Client: My target is single-stranded DNA-binding protein from Actinomycetes: MSIPTQMSLVGFIASDPDLHFTTAGAEYLRVRVGVEQWRREVDGNFTKLDPTFHDMVAFESTARETYARFRKGDTFVASGYIHEYEVERRDGSSVIKEEFVARNIGHNVNKTAYEVQRRRLEPTAPAPQTSPATASPAVGF

The starting design is a 65-residue minibinder: GVVYSEEDLELLRLADALMEEAKRRGNEEAKLNFFNLYYQISGEDRDFNHEGIRRKIRRILEAAQ

Folding the sequences together gives this model.
């Protein structure tokens, strides 16, 4: 028996997410993300290095829900794959770029406290509360 | 901001249409490559030329055969 797995990316949102539409109305999102880097020292301690930064893309419902629920600074866990592509510059030279294509994304429970709302919302308990901000651009806690 | 030339608009429409066709055919690689061209043409970084974009479109279509 083998456990089916997917590649993951664990990091933080490094730019304000922006939602775009094709002329056919398909949603997409492209955002900078950061990945924390560490070096293990000979004595067993860890030294924090500067983060590395990358492009992440998402499409359709994943793009819409990412835009709705993530802000710059938020941590995430995503599953998906790396897409490598070539960009030709004006002088004819080429640069190889890569992007992480997110198929699934969630907040990192080790870093973020949040409440889960399921398919159908129940009426709020009778005590007054600050309403969750689920509309773009807010993330409620 | 960026003022789009007629060639920019022509290539944006073409890349968009090709991305939708690749999606319809289930060709994820082609869809992503056309999306990245659309993003490049629509952006503020103008370090490309239109014939280079047309060559890339032809290469993506050839690879999708």
């Amino acid at each position: 028996m083998s456990i089916p797995t997917q590649m993951s990316l664990v990091g933080f949102i490094a730019s304000d997410p922006d939602l775009h539409f094709t002329t056919a109305g398909a949603e997409y999102l492209r955002v900078r993300v950061g990945v924390e880097q560490w070096r293990r020292e000979v004595d067993g301690n860890f030294t924090k290095l500067d983060p590395t930064f990358h492009d992440m893309v998402a499409f359709e419902s994943t793009a819409r829900e990412t835009y709705a629920r993530f802000r710059k600074g938020d941590t995430f866990v995503a599953s998906g794959y790396i897409h490598e592509y070539e960009v030709e510059r004006r002088d004819g030279s080429s640069v190889i770029k890569e992007e992480f294509v997110a198929r699934n994304i969630g907040h990192n429970v080790n870093k973020t406290a949040y409440e889960v709302q399921r398919r159908r919302l129940e009426p709020t308990a009778p005590a007054p509360q600050t309403s969750p901000a689920t509309a773009s651009p807010a993330v409620g806690f | 901001g960026v003022v789009y030339s007629e060639e920019d608009l022509e290539l944006l429409r073409l890349a968009d249409a090709l991305m939708e066709e690749a999606k319809r055919r289930g060709n994820e690689e082609a869809k992503l490559n056309f999306f990245n061209l659309y993003y490049q043409i629509s952006g503020e970084d103008r370090d490309f030329n239109h014939e280079g974009i047309r060559r890339k479109i032809r290469r993506i279509l050839e690879a999708a055969q």

How does it sit on the target?

Consultant: Its second helix lies across the target's strands, with Leu32 and Phe35 against a largely aromatic patch. The first helix reaches target Thr22 and Glu60, the loop from Arg46 to Asn49 hydrogen-bonds to target Arg90, and the third helix makes a salt bridge with target Glu88. All structures and outcomes here are computed, with no confirmation by experiment.

Client: With that as the baseline, what does N49T do?

Consultant: Binder Asn49 hydrogen-bonds to the backbone of target Arg90. The mutant scores far below the baseline and has no reliable placement. In this setting, threonine may be less able to secure the loop.

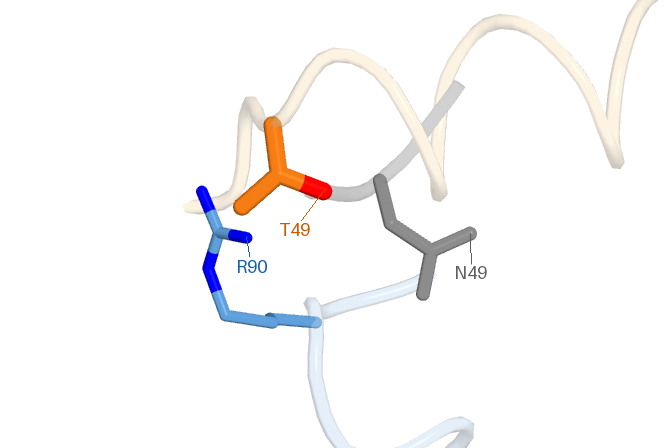
N49T near target Arg90, overlaid on the earlier pose, with the old side chain gray, the new one orange and target residues blue. Each close-up shows one of several predicted models, with close polar atoms joined by dashes; a bond that most other predictions lack is treated as absent in the text.

Client: What about Q40G?

Consultant: Gln40, in the binder's second helix, only grazes target Val87 and Glu88. The mutation is predicted to destabilize the complex greatly, leaving no dependable pose. With so little contact to lose, the likelier cause is that flexible glycine weakens the helix.

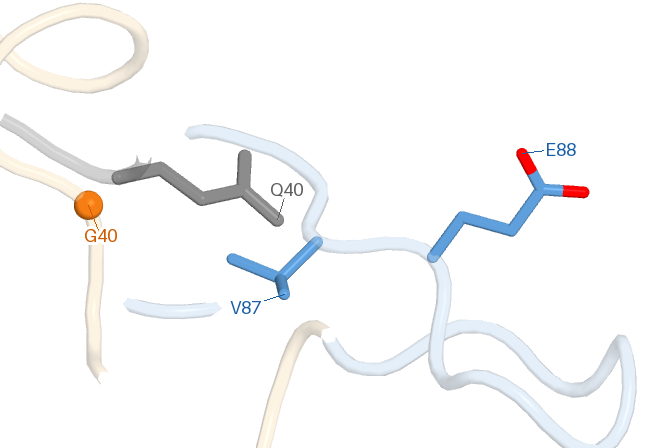
Q40G beside target Val87 and Glu88.

Client: And N36Y, in the same helix?

Consultant: Binder Asn36 hydrogen-bonds to target Arg30 and Glu99 and rests against Tyr85. Tyrosine is predicted to be advantageous, and this becomes the baseline. It meets target Phe59, His83 and Val101 and hydrogen-bonds to Tyr81. The pose shifts, with binder Lys31 replacing Lys23 as the partner of target Glu60. Fuller coverage of the aromatic patch may explain the gain.

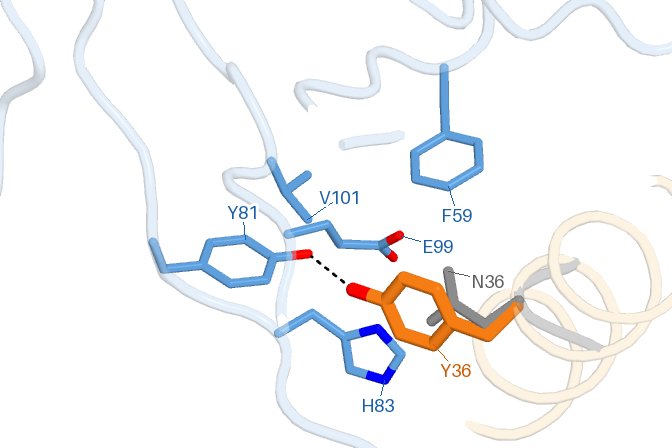
N36Y with target Phe59, Tyr81, His83, Glu99 and Val101, the old binder overlaid on the new pose.

Client: How do L14E, D16A, Y36N and N49T fare together?

Consultant: Binder Leu14 has no steady contact, Asp16 hydrogen-bonds to target Thr22, Thr23 and Ala24, Tyr36 covers the aromatic patch, and Asn49 now bonds to target Glu88. Computed binding goes up, and all four mutations carry forward.

The pose shifts again. Binder Asn36 regains its original partners, Thr49 leans on target Arg90, Ala16 makes only light contact and Glu14 makes no steady one. Binder Met19 reaches target Phe59, while binder Lys23 and Glu28 recover their bonds. No single mutation can take the credit, but N49T, disfavored alone earlier, evidently can be accommodated in another context.

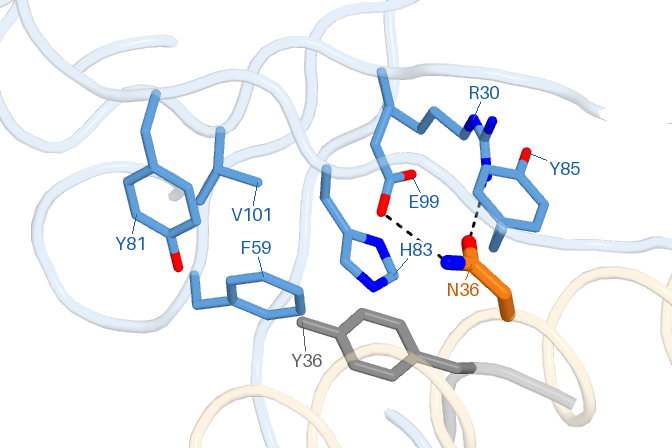
Y36N among target Arg30, Phe59, Tyr81, His83, Tyr85 and Glu99.

Client: What happens with L32F?

Consultant: Binder Leu32 nestles among target Phe59, Tyr81, His83 and Val101. Phenylalanine is strongly disfavored by the calculation, and no trustworthy pose emerges. The ring is probably too bulky for a space that suits leucine.

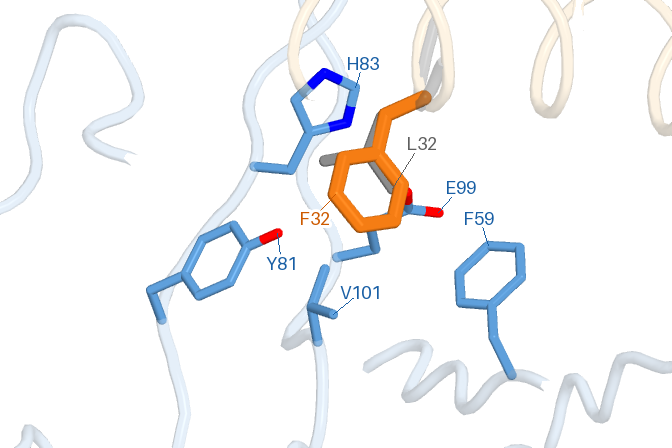
L32F among target Phe59, Tyr81, His83 and Val101.

Client: And N36R, Y39E, F48Y and K56R?

Consultant: Binder Asn36 bonds to target Arg30 and Glu99, and binder Tyr39 lies against that arginine. The backbone of binder Phe48 bonds to target Arg90, and binder Lys56 to the backbone of target Glu86. This mutant scores far below the baseline.

Binder Arg36 and Glu39 form salt bridges with target Glu99 and Arg30, respectively, but Arg36 also comes close to the positive Arg30. Binder Tyr48 keeps its bond, and Arg56 loses its own. Repulsion and lost aromatic packing may outweigh the new bridges.

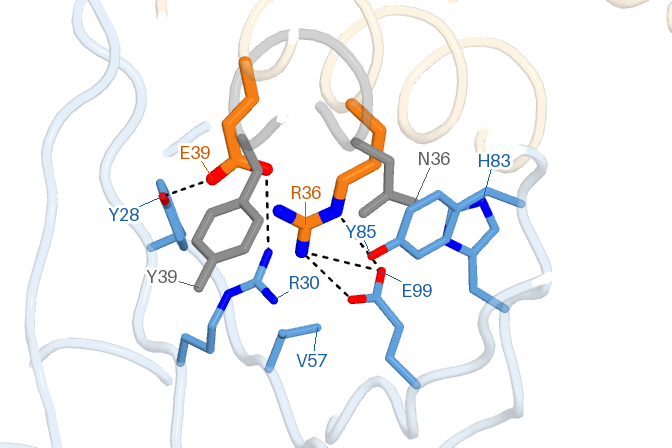
N36R and Y39E near target Tyr28, Arg30, Tyr85 and Glu99.

Client: What does E28M do?

Consultant: Glu28, early in the binder's second helix, contacts and hydrogen-bonds to target Tyr81 and forms a salt bridge with target Arg103. Methionine is predicted to be very damaging, and the binder's placement becomes uncertain. A neutral, greasy side chain presumably cannot replace those polar links.

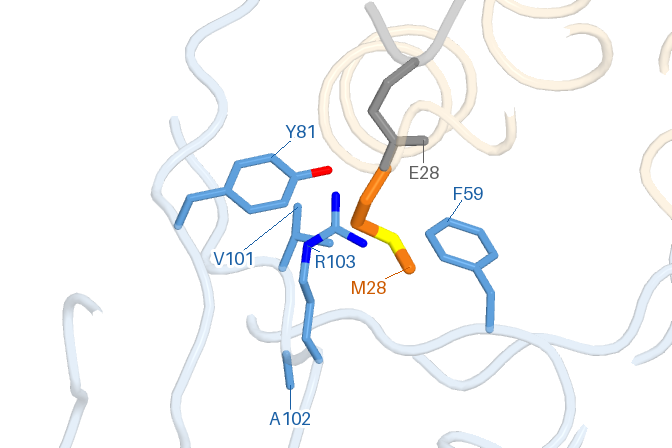
E28M overlaid on the earlier pose, near target Tyr81 and Arg103.

Client: How about F35W?

Consultant: Binder Phe35 presses against target Tyr28, Val57 and Phe59. Computed binding goes down sharply, with no credible pose. Tryptophan is also aromatic, so its larger size or different shape is the likely problem.

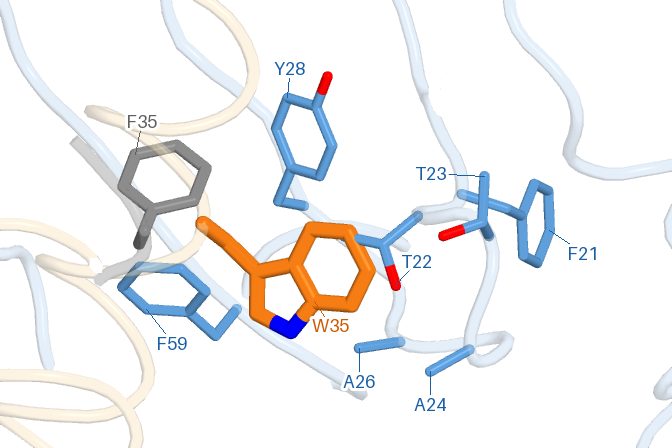
F35W overlaid on the earlier pose, near target Thr22, Tyr28 and Phe59.

Client: What of S5W, R13S, A16V and T49Y?

Consultant: Binder Ser5 has no steady contact, Arg13 and Ala16 skim the region around target Thr23, and binder Thr49 rests on target Arg90. The set is predicted to destabilize the complex severely. There is no reliable pose, so contacts cannot tell us which mutation is responsible.

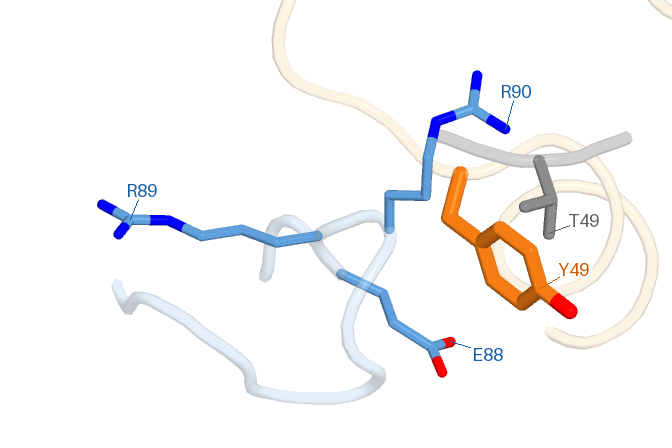
T49Y beside target Glu88, Arg89 and Arg90.

Client: And N36R with G52R, R55E and A64S?

Consultant: Binder Asn36 bonds to target Arg30 and Glu99. In the third helix, Gly52 brushes target Glu88, Arg55 forms a salt bridge with it, and Ala64 has no steady partner. The calculation strongly disfavors this mutant.

Binder Arg36 pairs with target Glu99 and bonds to Tyr85, but binder Arg52 makes only glancing contacts, and Glu55 and Ser64 make no lasting ones. The charge reversal at 55 may contribute. As in the other Arg36 mutant, binder Glu28 and Glu29 lose their links to target Arg103 and His83.

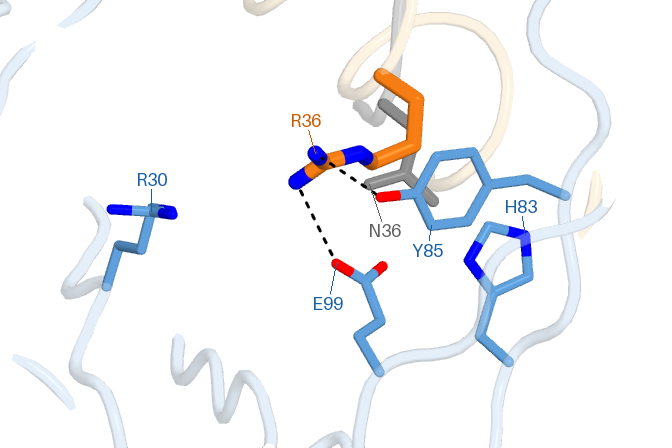
N36R among target Arg30, His83, Tyr85 and Glu99.

Client: What does L12M do?

Consultant: Leu12, in the binder's first helix, only just reaches target Thr23. The mutant scores above the baseline and takes its place. Met12 makes the same faint contact, so the contacts do not explain the gain.

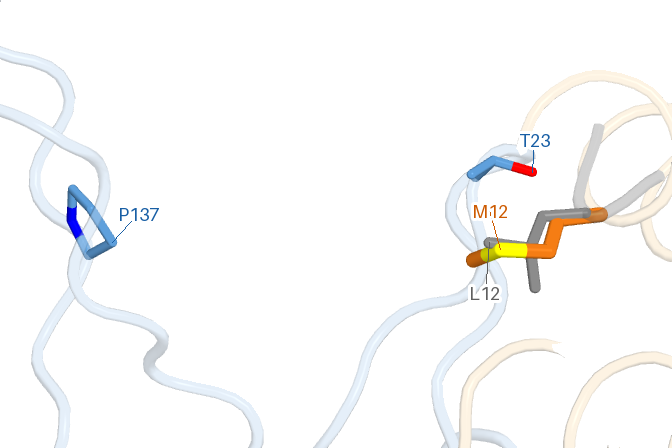
L12M near target Thr23 and Pro137.

Client: How do L32H, N33S, R46E and D47G fare?

Consultant: Binder Leu32 sits in the aromatic patch, and Asn33 bonds to target His83. Binder Arg46 and Asp47 both bond to target Arg90. Computed binding goes down steeply.

Binder His32 keeps leucine's neighbors and adds a bond to target Tyr81, while binder Glu46 pairs with target Arg89. However, binder Ser33 and Gly47 hardly make contact, and the loop's hydrogen bonds to target Arg90 disappear. The loosened loop and a more polar residue in the patch are both plausible causes.

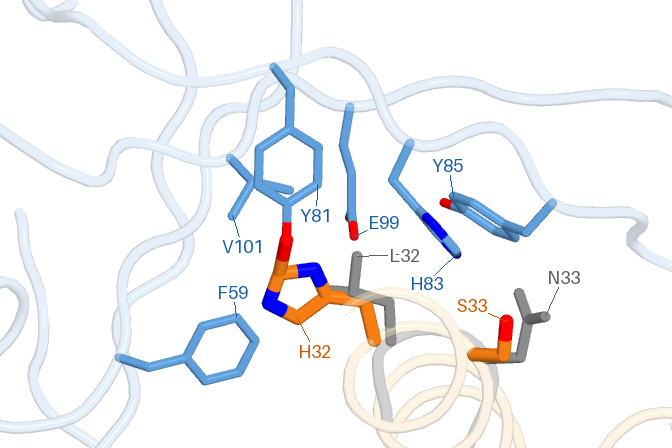
L32H and N33S near target Phe59, Tyr81, His83 and Val101.

Client: What about M19F, F35L, N36W and Y38H?

Consultant: Binder Met19 and Phe35 share target Phe59. Binder Asn36 now bonds to target His83 and Glu99, and binder Tyr38 lies against target Thr22 and Thr23, bonding to the latter's backbone. The combination is predicted to be highly damaging and gives no settled pose. Reshaping so much of the contact face probably spoils the fit.

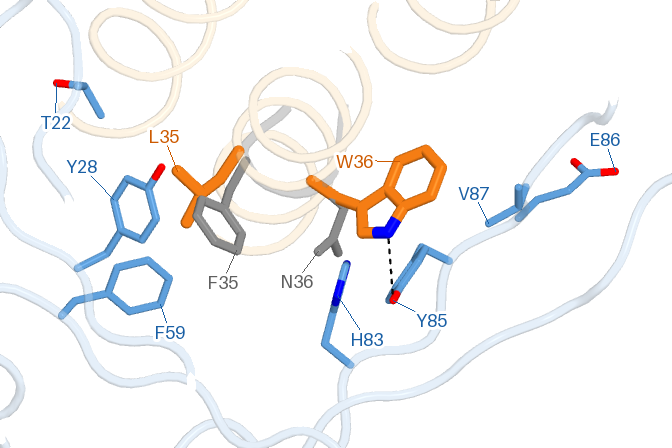
N36W and F35L near target Tyr28, Phe59, His83 and Tyr85.

Client: And R13A, M19I, E20A and Y38Q?

Consultant: Binder Arg13 and Glu20 lightly touch the target around Thr23 and Ala24. Binder Met19 meets target Phe59, and binder Tyr38 holds target Thr22 and Thr23. This mutant scores far below the baseline.

Binder Ala13 has no steady contact, and Ile19, Ala20 and Gln38 have only marginal ones. Binder Glu28 also loses its salt bridge, and Phe35 its contact with target Val57. Thinner packing at 19 and 38 may loosen the wider interface.

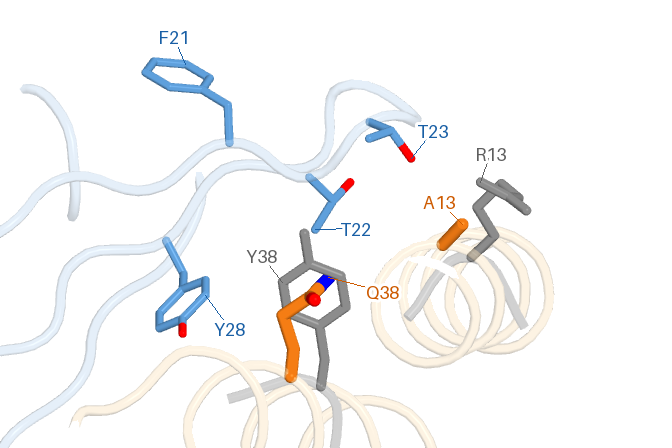
Y38Q and R13A near target Phe21, Thr22, Thr23 and Tyr28.

Client: What happens with K23Y?

Consultant: Lys23, in the binder's first helix, forms a salt bridge with target Glu60. Tyrosine is heavily disfavored by the calculation. It still touches and hydrogen-bonds to Glu60, but binder Met19 moves from target Phe59 to Tyr28. The charge pair may help hold this helix in position.

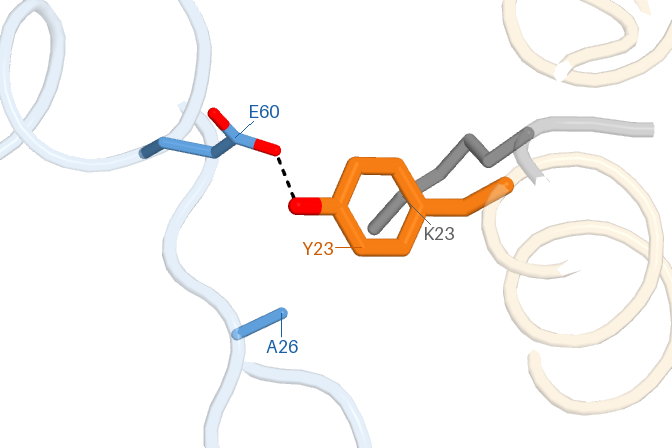
K23Y beside target Ala26 and Glu60.

Client: And R46W?

Consultant: Binder Arg46 bonds to target Arg90 through its own backbone. Computed binding goes down, though less steeply than with K23Y. Trp46 keeps that bond, so local contacts offer no clear reason. Elsewhere, binder Lys56 loses its hydrogen bond to target Glu86, and binder Asn36 trades target His83 for Arg30, suggesting an indirect effect.

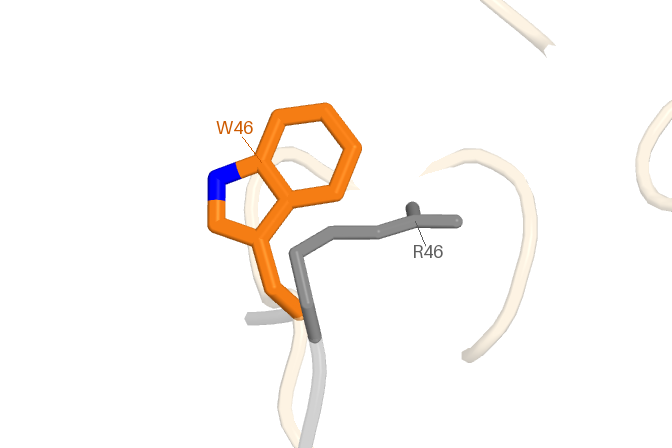
R46W, with no target residue near enough to be drawn.

Client: What does F35R do?

Consultant: Binder Phe35 still sits against target Tyr28, Val57 and Phe59. Arginine is predicted to destabilize the complex greatly, and no convincing pose results. Taken with F35W, this suggests that the site needs both a nonpolar side chain and a close match in shape.

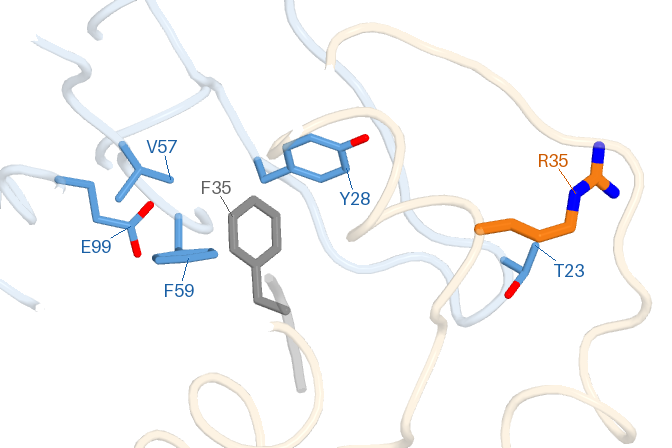
F35R overlaid on the earlier pose, near target Tyr28, Val57 and Phe59.

Client: Which design ranks highest overall?

Consultant: The one carrying L12M, L14E, D16A and N49T, with Asn36 as at the start. It scores far above the starting design, and its interface is predicted with confidence.

Its sequence is: GVVYSEEDLELMREAAALMEEAKRRGNEEAKLNFFNLYYQISGEDRDFTHEGIRRKIRRILEAAQ

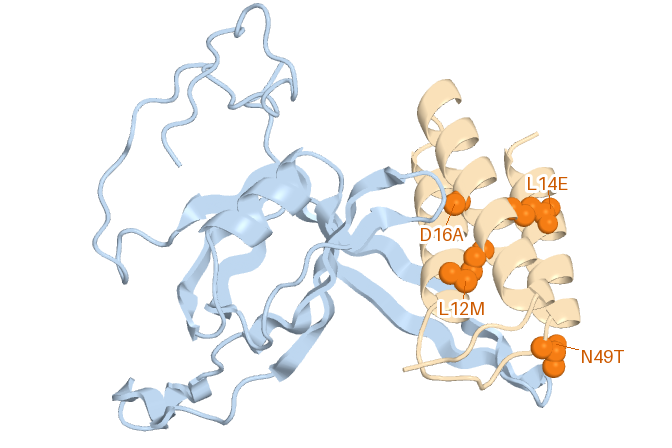
The final complex, with the target pale blue, the binder pale orange and side chains that differ from the start as orange spheres.

Client: So what does this target want from a binder?

Consultant: The predictions favor a helix with closely fitting nonpolar side chains, Leu32 and Phe35, on the patch around target Phe59. Binder Met19, Tyr38 and Tyr39 extend the packing, though they are only changed in groups. Position 36 can take asparagine for hydrogen bonding or tyrosine for packing, and tyrosine scores higher in the direct comparison.

Around that center, they favor complementary charges: a base at binder position 23 for target Glu60, an acid at 28 for target Arg103, and probably a base at 55 for target Glu88. The binder loop from 46 to 49 does best with its backbone bonds to target Arg90 intact, while the choice at 49 depends on context.

They disfavor larger rings at 32 and 35, arginine at 35, glycine at 40 and tryptophan at 46. Arginine at 36 is suspect too, although it never appears alone, and both of its mutants show that a new salt bridge need not raise predicted binding.